# A nanobody against a prophage protein from Bacilli

We begin with a 125-residue nanobody that sits with its CDR2 and CDR3 loops against a prophage protein from Bacilli. All the structures and outcomes here are a prediction model's reading of the interface, and none is a laboratory measurement.

Target: MTKKPYTTWQVGKEEYKLKLTTSAVCKLEENLGVNIVKIFNFNDDFPLPPLKTMLYVLHGAITKYQHGLKFDDVMNIFDDYLDEGHDQMDLLMEVLIPLMQDSGFIPKEEKKAEKVKVLK

Starting nanobody, numbered sequentially rather than by an antibody scheme: QVQLVESGGGSVQAGGSLRLSCAASGSINSNFVFGWFRQAPGKEREGVAALLVKYDYRYYADSVKGRFTVSLDNAKNTVYLQMNSLKPEDTALYYCAATNNRFRRPSKPDGYDYWGQGTQVTVSA

Computed backbone of the complex, before any changes:
Amino acid sequence: MTKKPYTTWQVGKEEYKLKLTTSAVCKLEENLGVNIVKIFNFNDDFPLPPLKTMLYVLHGAITKYQHGLKFDDVMNIFDDYLDEGHDQMDLLMEVLIPLMQDSGFIPKEEKKAEKVKVLK
Amino acid sequence: QVQLVESGGGSVQAGGSLRLSCAASGSINSNFVFGWFRQAPGKEREGVAALLVKYDYRYYADSVKGRFTVSLDNAKNTVYLQMNSLKPEDTALYYCAATNNRFRRPSKPDGYDYWGQGTQVTVSA
């Protein structure tokens, strides 16, 4: 149930703190022309958003705690992420969806009963 | 090479529950996506639920959200579909499917490489 102050993105030895503030979201929605929640809607399909859209969201979130990073810097960080063997699906599922949840823009998913309980 | 065997189908009255099992064997890893599909007579096979194992992410068709739950028991390599509040419209042959390709759409049959034989679910009014 806890609200997290930020989401972490580990790339190599660097750990980036991510948070979508209200100001960042408003700027993103103005620039993208789309509601940020709709970017990540999985109701019927499992659409992978355009890479540039995903990186804009990252840039909006990374500057709260890493001041002065440019969009080009985010692209370079993502290239390092790819070089480590990750991919665009990993960015979506392990970074951006948790970011949206931790920042309060989408609800967290229900837990599996079996996952919670097979431990003894 | 992956083999899938479904079980747990049967007949139940509307409002009842059933749990389907899909025992998976062979070369299974965390990159797998498991899906549940159903096909009623005269209809196309449709996606019901899916589990992206690596991410612990679950997809549900709108028609079953809130009633069905997909889960995995890693120790048994078995995927479950818990079906609650069953309706006559849920009557169909249910299939388990799997793929090692996370980039395919989990709701579409052509995204899956391995299929079970199917298990019948019949829901009477």

In CDR2, Y55 lies across the target's helical M89, D90, M93 and E94, while Y57 reaches the target's F42, F46 and M93. From CDR3, R102 pairs with target D87 and D90, and R105 with D45. Each variant is compared with the parent sequence, the best design so far. Substitutions always belong to the nanobody, and the residues they contact belong to the target.

## The CDR2 tyrosines and their neighbors

We start with Y55N+Y57F. Y55 hydrogen-bonds to D90 as well as covering the helix, and Y57 rests against F42, F46 and M93. The variant is predicted to bind far worse and cannot be placed reliably. Losing one ring and the other's hydroxyl may remove both nonpolar and polar contact.

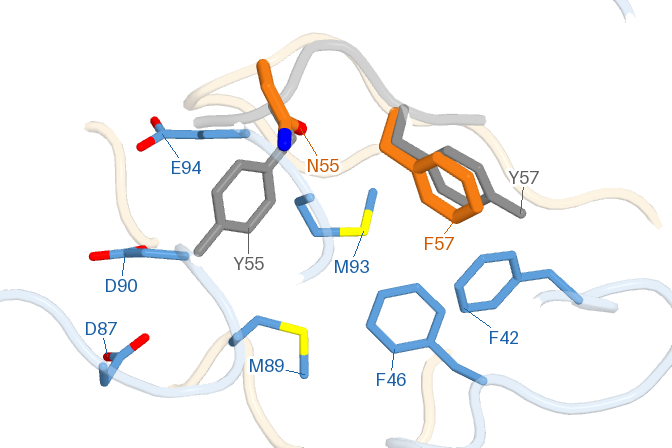
Y55N+Y57F laid onto the earlier pose near target F42, F46, M89, D90 and M93, with old side chains gray, new ones orange and target residues blue. These views use one predicted model apiece and draw its polar contacts as dashes; the discussion ignores those that don't recur across predictions.

Y55G+Y59Q changes the same helix-facing tyrosine, along with Y59, which touches N43. It underperforms badly in silico, and its position is uncertain. Glycine has no side chain to cover the methionines, a plausible cost.

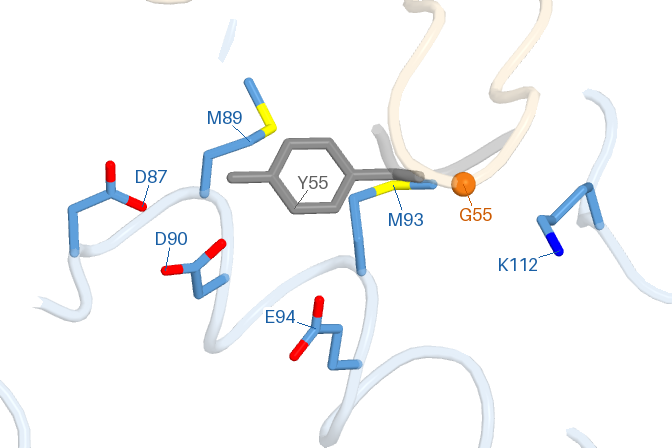
Y55G beside target M89, D90, M93 and E94.

In R58I+F103G, R58 has no steady partner, while F103 lies against L48, D87 and M89. The pair is predicted to be damaging. I58 grazes A113, E114 and V116, G103 only brushes L48, the nanobody shifts, and Y55 no longer rests against D90. The missing phenyl ring is the likelier cause.

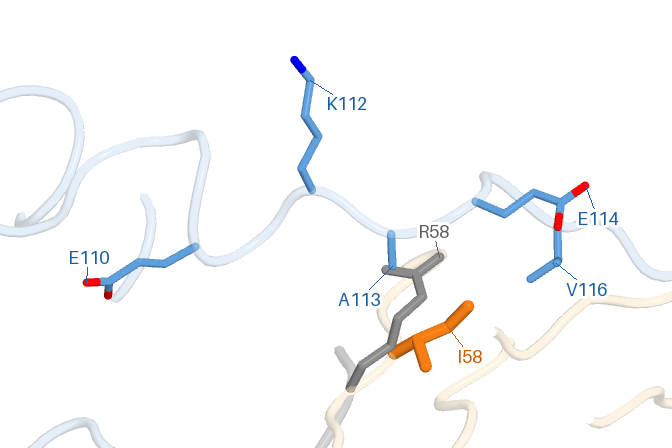
R58I near target A113, E114 and V116.

K54Y+Y57A+R58D+R102V replaces the salt bridges from K54 to D90 and from R102 to D87 and D90, plus the ring at 57 and the unengaged R58. Predicted binding is much worse, with no dependable placement. Stripping positive charge opposite an acidic surface could contribute, as could losing the ring.

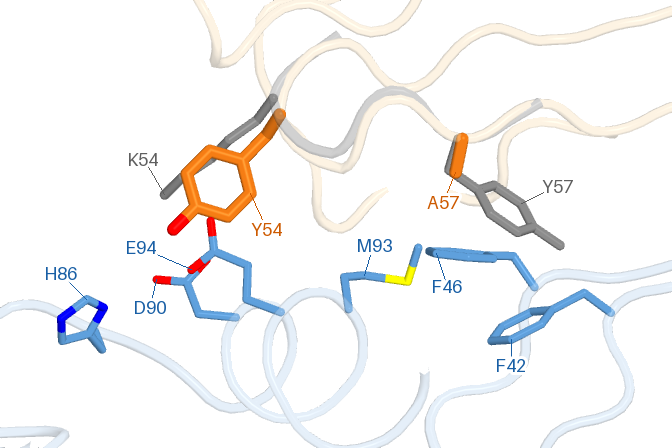
K54Y+Y57A laid onto the earlier pose, with target F42, F46, D90 and M93.

Y57I+Y59N exchanges the tyrosine that meets F42, F46 and M93 and the one that meets N43. The combination is predicted to be severely damaging, and the docking is unresolved. Isoleucine is hydrophobic, but perhaps a poor stand-in for a flat ring.

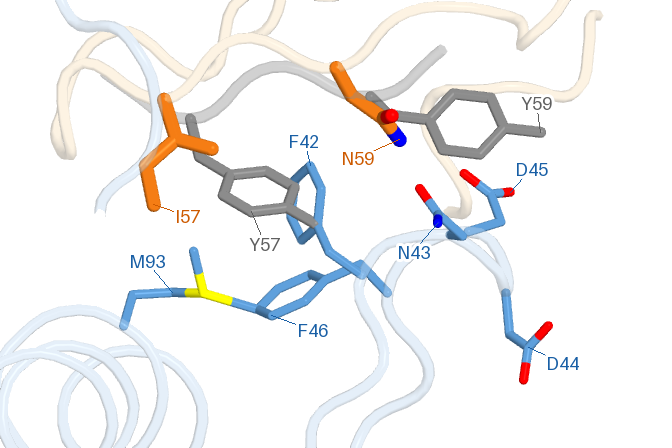
Y57I+Y59N near target F42, N43, F46 and M93.

Next comes L52R+R102F, where L52 contacts F46 and R102 pairs with D87 and D90. This variant underperforms by a wide margin in silico and yields no trustworthy arrangement. A charge beside F46 may be unwelcome, and phenylalanine offers the aspartates no polar partner.

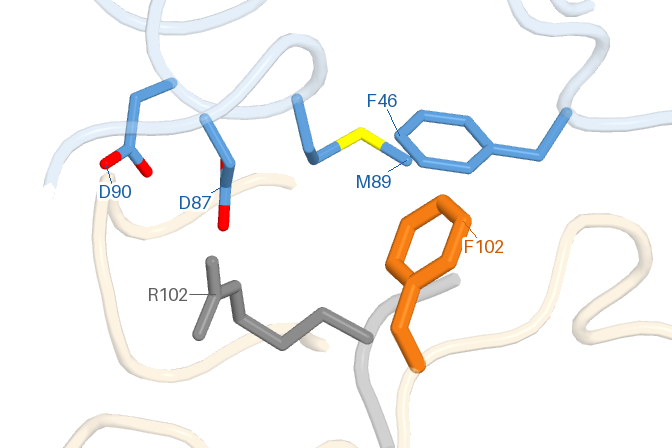
R102F laid onto the earlier pose beside target D87, M89 and D90.

L51G+Y57L alters L51, which has no lasting target contact, and Y57 in its hydrophobic patch. Binding is predicted to be worse. L57 keeps F42 and F46 but trades M93 for M89. In the shifted pose, K54 and Y55 gain polar contacts with E94, Y55 no longer rests against D90, and D56 approaches the like-charged E109. That repulsion may offset the gains.

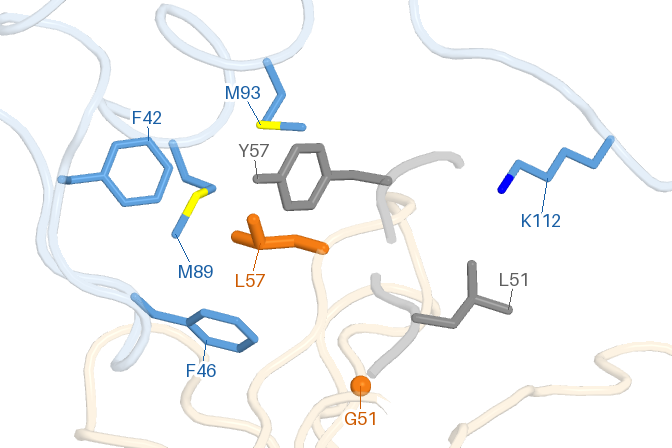
L51G+Y57L with target F42, F46, M89 and M93.

Y55W+D56E enlarges both the helix-facing tyrosine and the aspartate that pairs with K115. It underperforms in silico, and the model cannot settle on a placement. Aromaticity and charge are preserved, so shape or the tyrosine hydroxyl may matter.

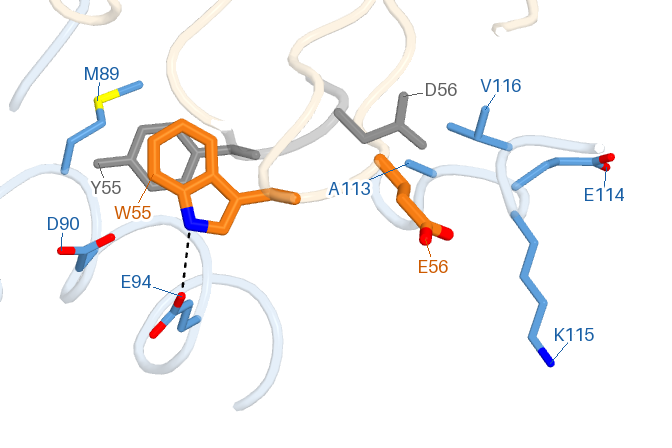
Y55W+D56E near target M89, D90, E94 and K115.

With Y55N+Y57R+R102N+F103I, we change the residues covering the helix and F46, the arginine at D87 and D90, and the ring against L48. The set is predicted to be highly damaging, leaving no credible pose. The aromatic surface is probably missed, but we cannot apportion the loss.

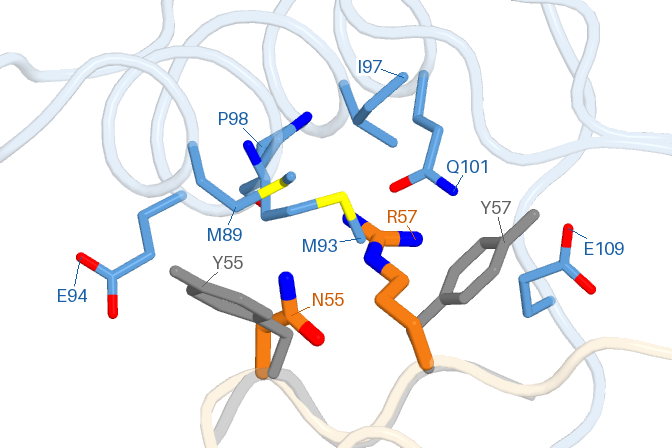
Y55N+Y57R laid onto the earlier pose near target M89, M93, E94 and E109.

L51Q+K54N involves a leucine without a steady partner and the lysine paired with D90. The model predicts far worse binding and no clear docking. The lost salt bridge is one suspect, and altered support for CDR2 is another.

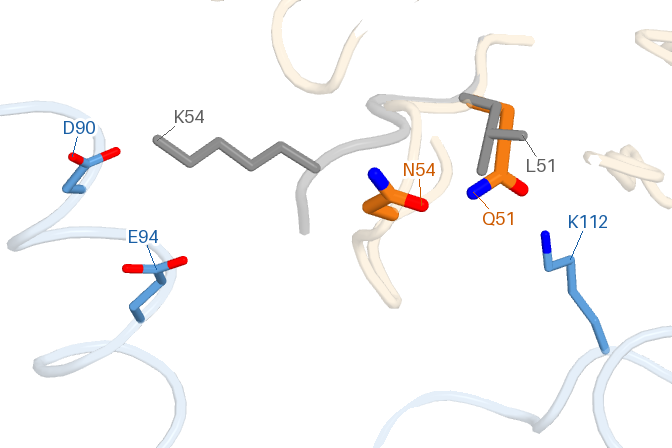
L51Q+K54N laid onto the earlier pose, with target D90, E94 and K112.

Y55H+Y57N returns to the tyrosines that span the helix and the two phenylalanines. In silico it underperforms heavily, again without a reliable placement. Smaller, more polar side chains probably cover this nonpolar surface poorly.

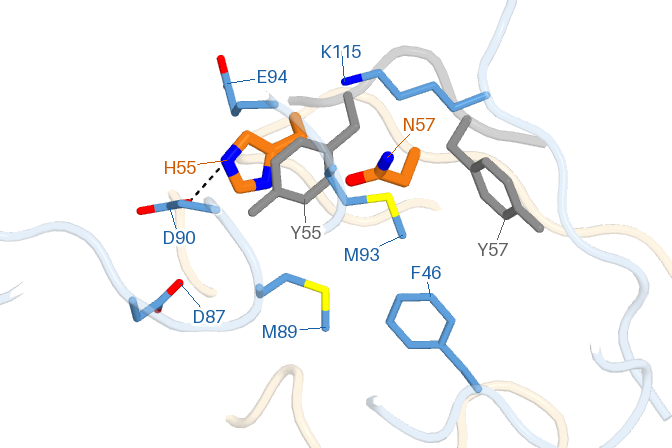
Y55H+Y57N near target F46, M89, D90 and M93.

## Around the target's F42–F46 loop

In L52M+S107L, the old leucine touches F46 and the old serine hydrogen-bonds to the backbone of D44. The pair is predicted to be advantageous and becomes the parent sequence. M52 now meets M89, while L107 has no steady contact. Methionine's flexible reach may suit the helix, although neither substitution is tested alone.

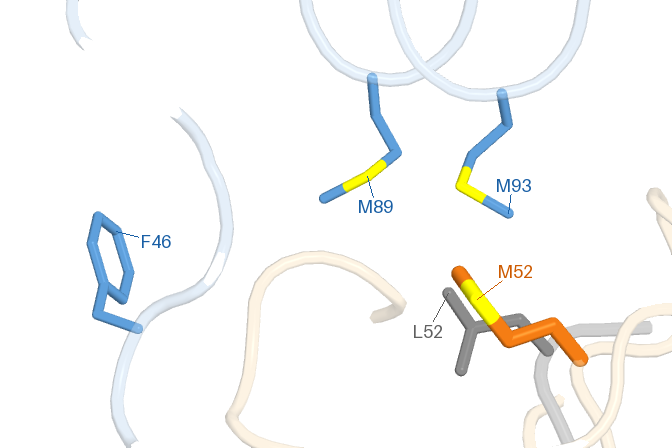
L52M among target F46, M89 and M93.

On this parent, I28V+S30V+V53L+Y57L changes three residues without steady contacts and Y57, which here touches F42, M93 and E109. Predicted binding is far worse. The pose moves, L57 retains only M93, and the other three remain unengaged. Leucine may again cover less than the ring does.

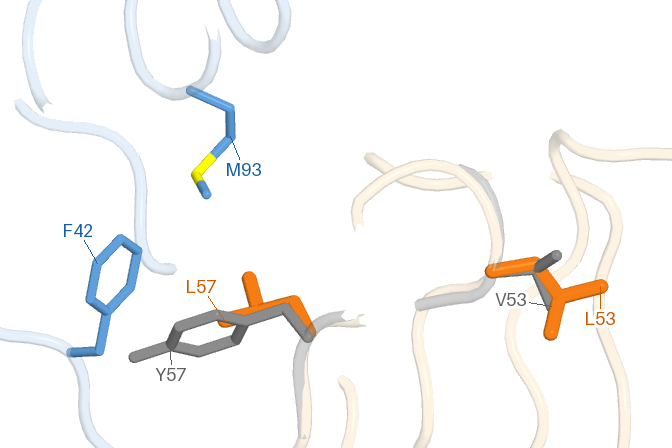
V53L+Y57L, with the old binder laid onto the new pose beside target F42 and M93.

Now take Y59H+P106R. In the parent, Y59 contacts F42 and P106 has no consistent partner. The variant outperforms it in silico, so both substitutions carry forward. As the nanobody shifts, H59 meets N43 and R106 lies against F42. A positive side chain plausibly suits this acidic loop, though R106 shows no salt bridge yet.

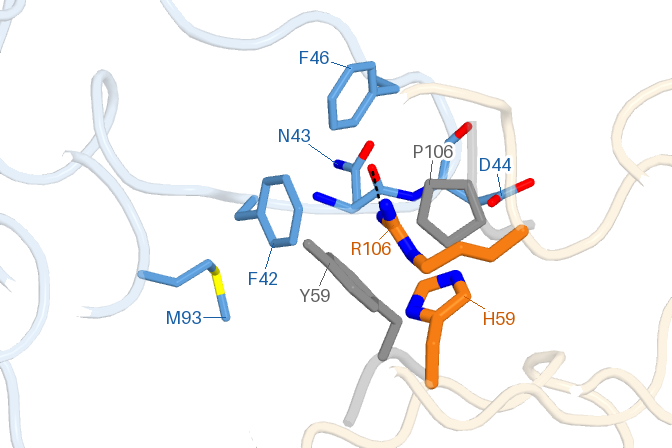
Y59H+P106R near target F42, N43, D44 and F46.

## CDR3 and the edge of CDR2

D56G+R58V+R102Y+R105F replaces four charged residues. D56 grazes K112 and A113, R58 rests against K112, R102 pairs with D87 and D90, and R105 brushes D45 and F46. This variant is predicted to bind better and takes over as parent.

Y102 hydrogen-bonds to D87 and lies against D87 and M89, F105 meets F46, and G56 and V58 only skim K115 and A113, respectively. With the pose shifted, M52 gains F46 and M93, and Y57 regains F46. A fuller hydrophobic cluster may explain the gain. Tyrosine offers both a ring and a hydrogen bond, a combination that valine, phenylalanine and asparagine at 102 lack.

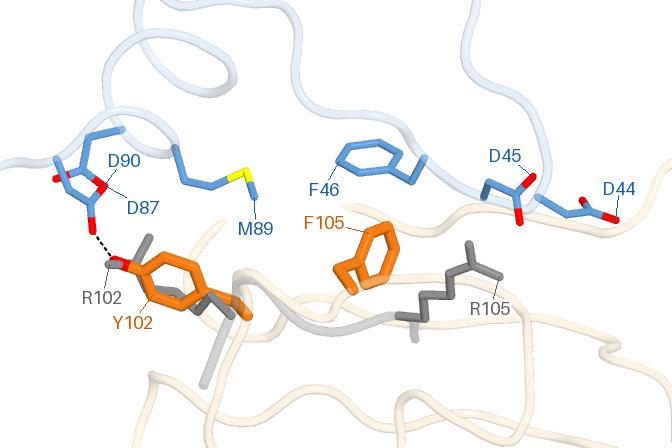
R102Y+R105F with target D45, F46, D87, M89 and D90.

V58F+K108S changes a valine that skims A113 and a lysine that forms a salt bridge with D45. The model predicts damage, so the parent stays. F58 finds no steady partner, and S108 hydrogen-bonds to D45. H59 loses D44 and R106 loses its own salt bridge to D45, suggesting a looser hold on the acidic loop.

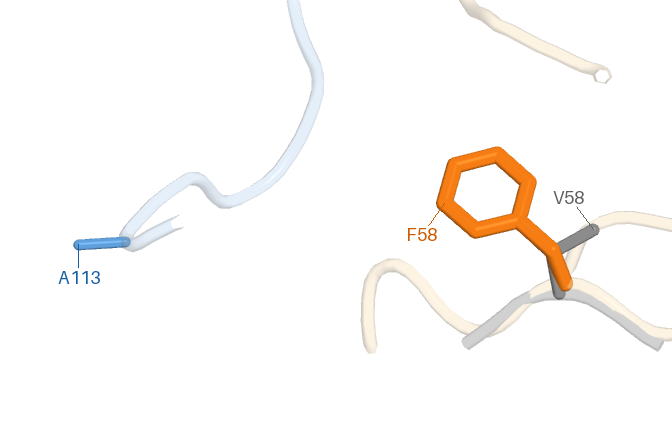
V58F near target A113.

In L51Q+L107I, L51 has no regular partner, while L107 now lies against D44 and shares a backbone hydrogen bond with it. The variant underperforms in silico and is set aside. I107 keeps both interactions and Q51 gains V116, so the contacts do not explain the decline.

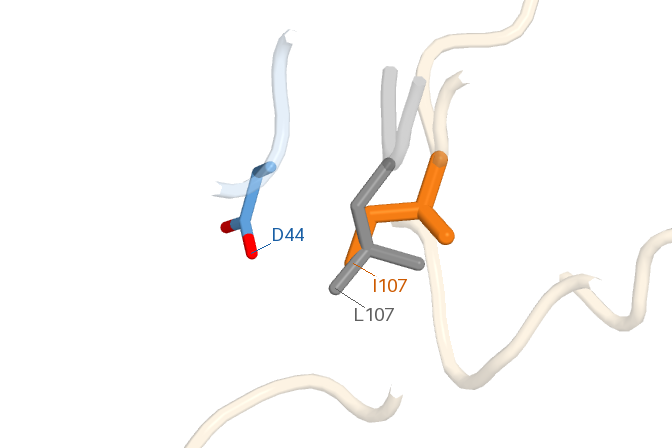
L107I beside target D44.

## What the target favors

The best design carries L52M+D56G+R58V+Y59H+R102Y+R105F+P106R+S107L. It is predicted to bind far better than the start, with a confidently modelled interface.

Final nanobody: QVQLVESGGGSVQAGGSLRLSCAASGSINSNFVFGWFRQAPGKEREGVAALMVKYGYVHYADSVKGRFTVSLDNAKNTVYLQMNSLKPEDTALYYCAATNNYFRFRLKPDGYDYWGQGTQVTVSA

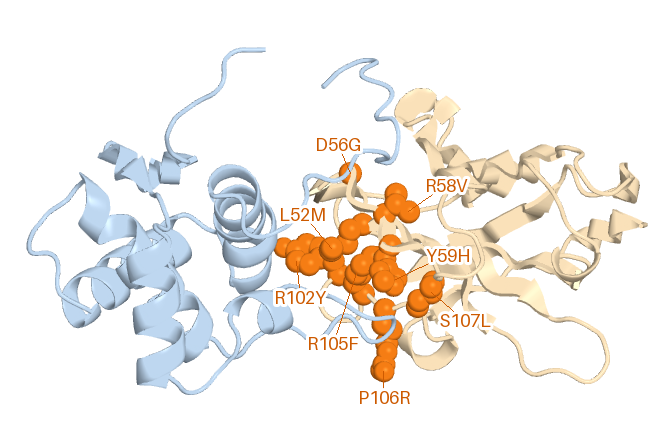
The whole final complex, with the target pale blue, the nanobody pale orange and side chains that differ from the start as orange spheres.

The predictions favor a hydrophobic center over the target's F46, L48, M89 and M93, supplied by methionine at nanobody position 52, tyrosines at 55 and 57, and phenylalanines at 103 and 105. Around it they favor partners for the target's acids: K54 and Y55 for D90, Y102 for D87, H59 and the backbone of 107 for D44, and positive side chains at 106 and 108 for D45.

They argue against replacing Y55 or Y57, shrinking F103, disturbing L51, removing the charge at 54 or 108, or putting arginine at 52. Every substitution is tested in combination, so these preferences are inferences about each position.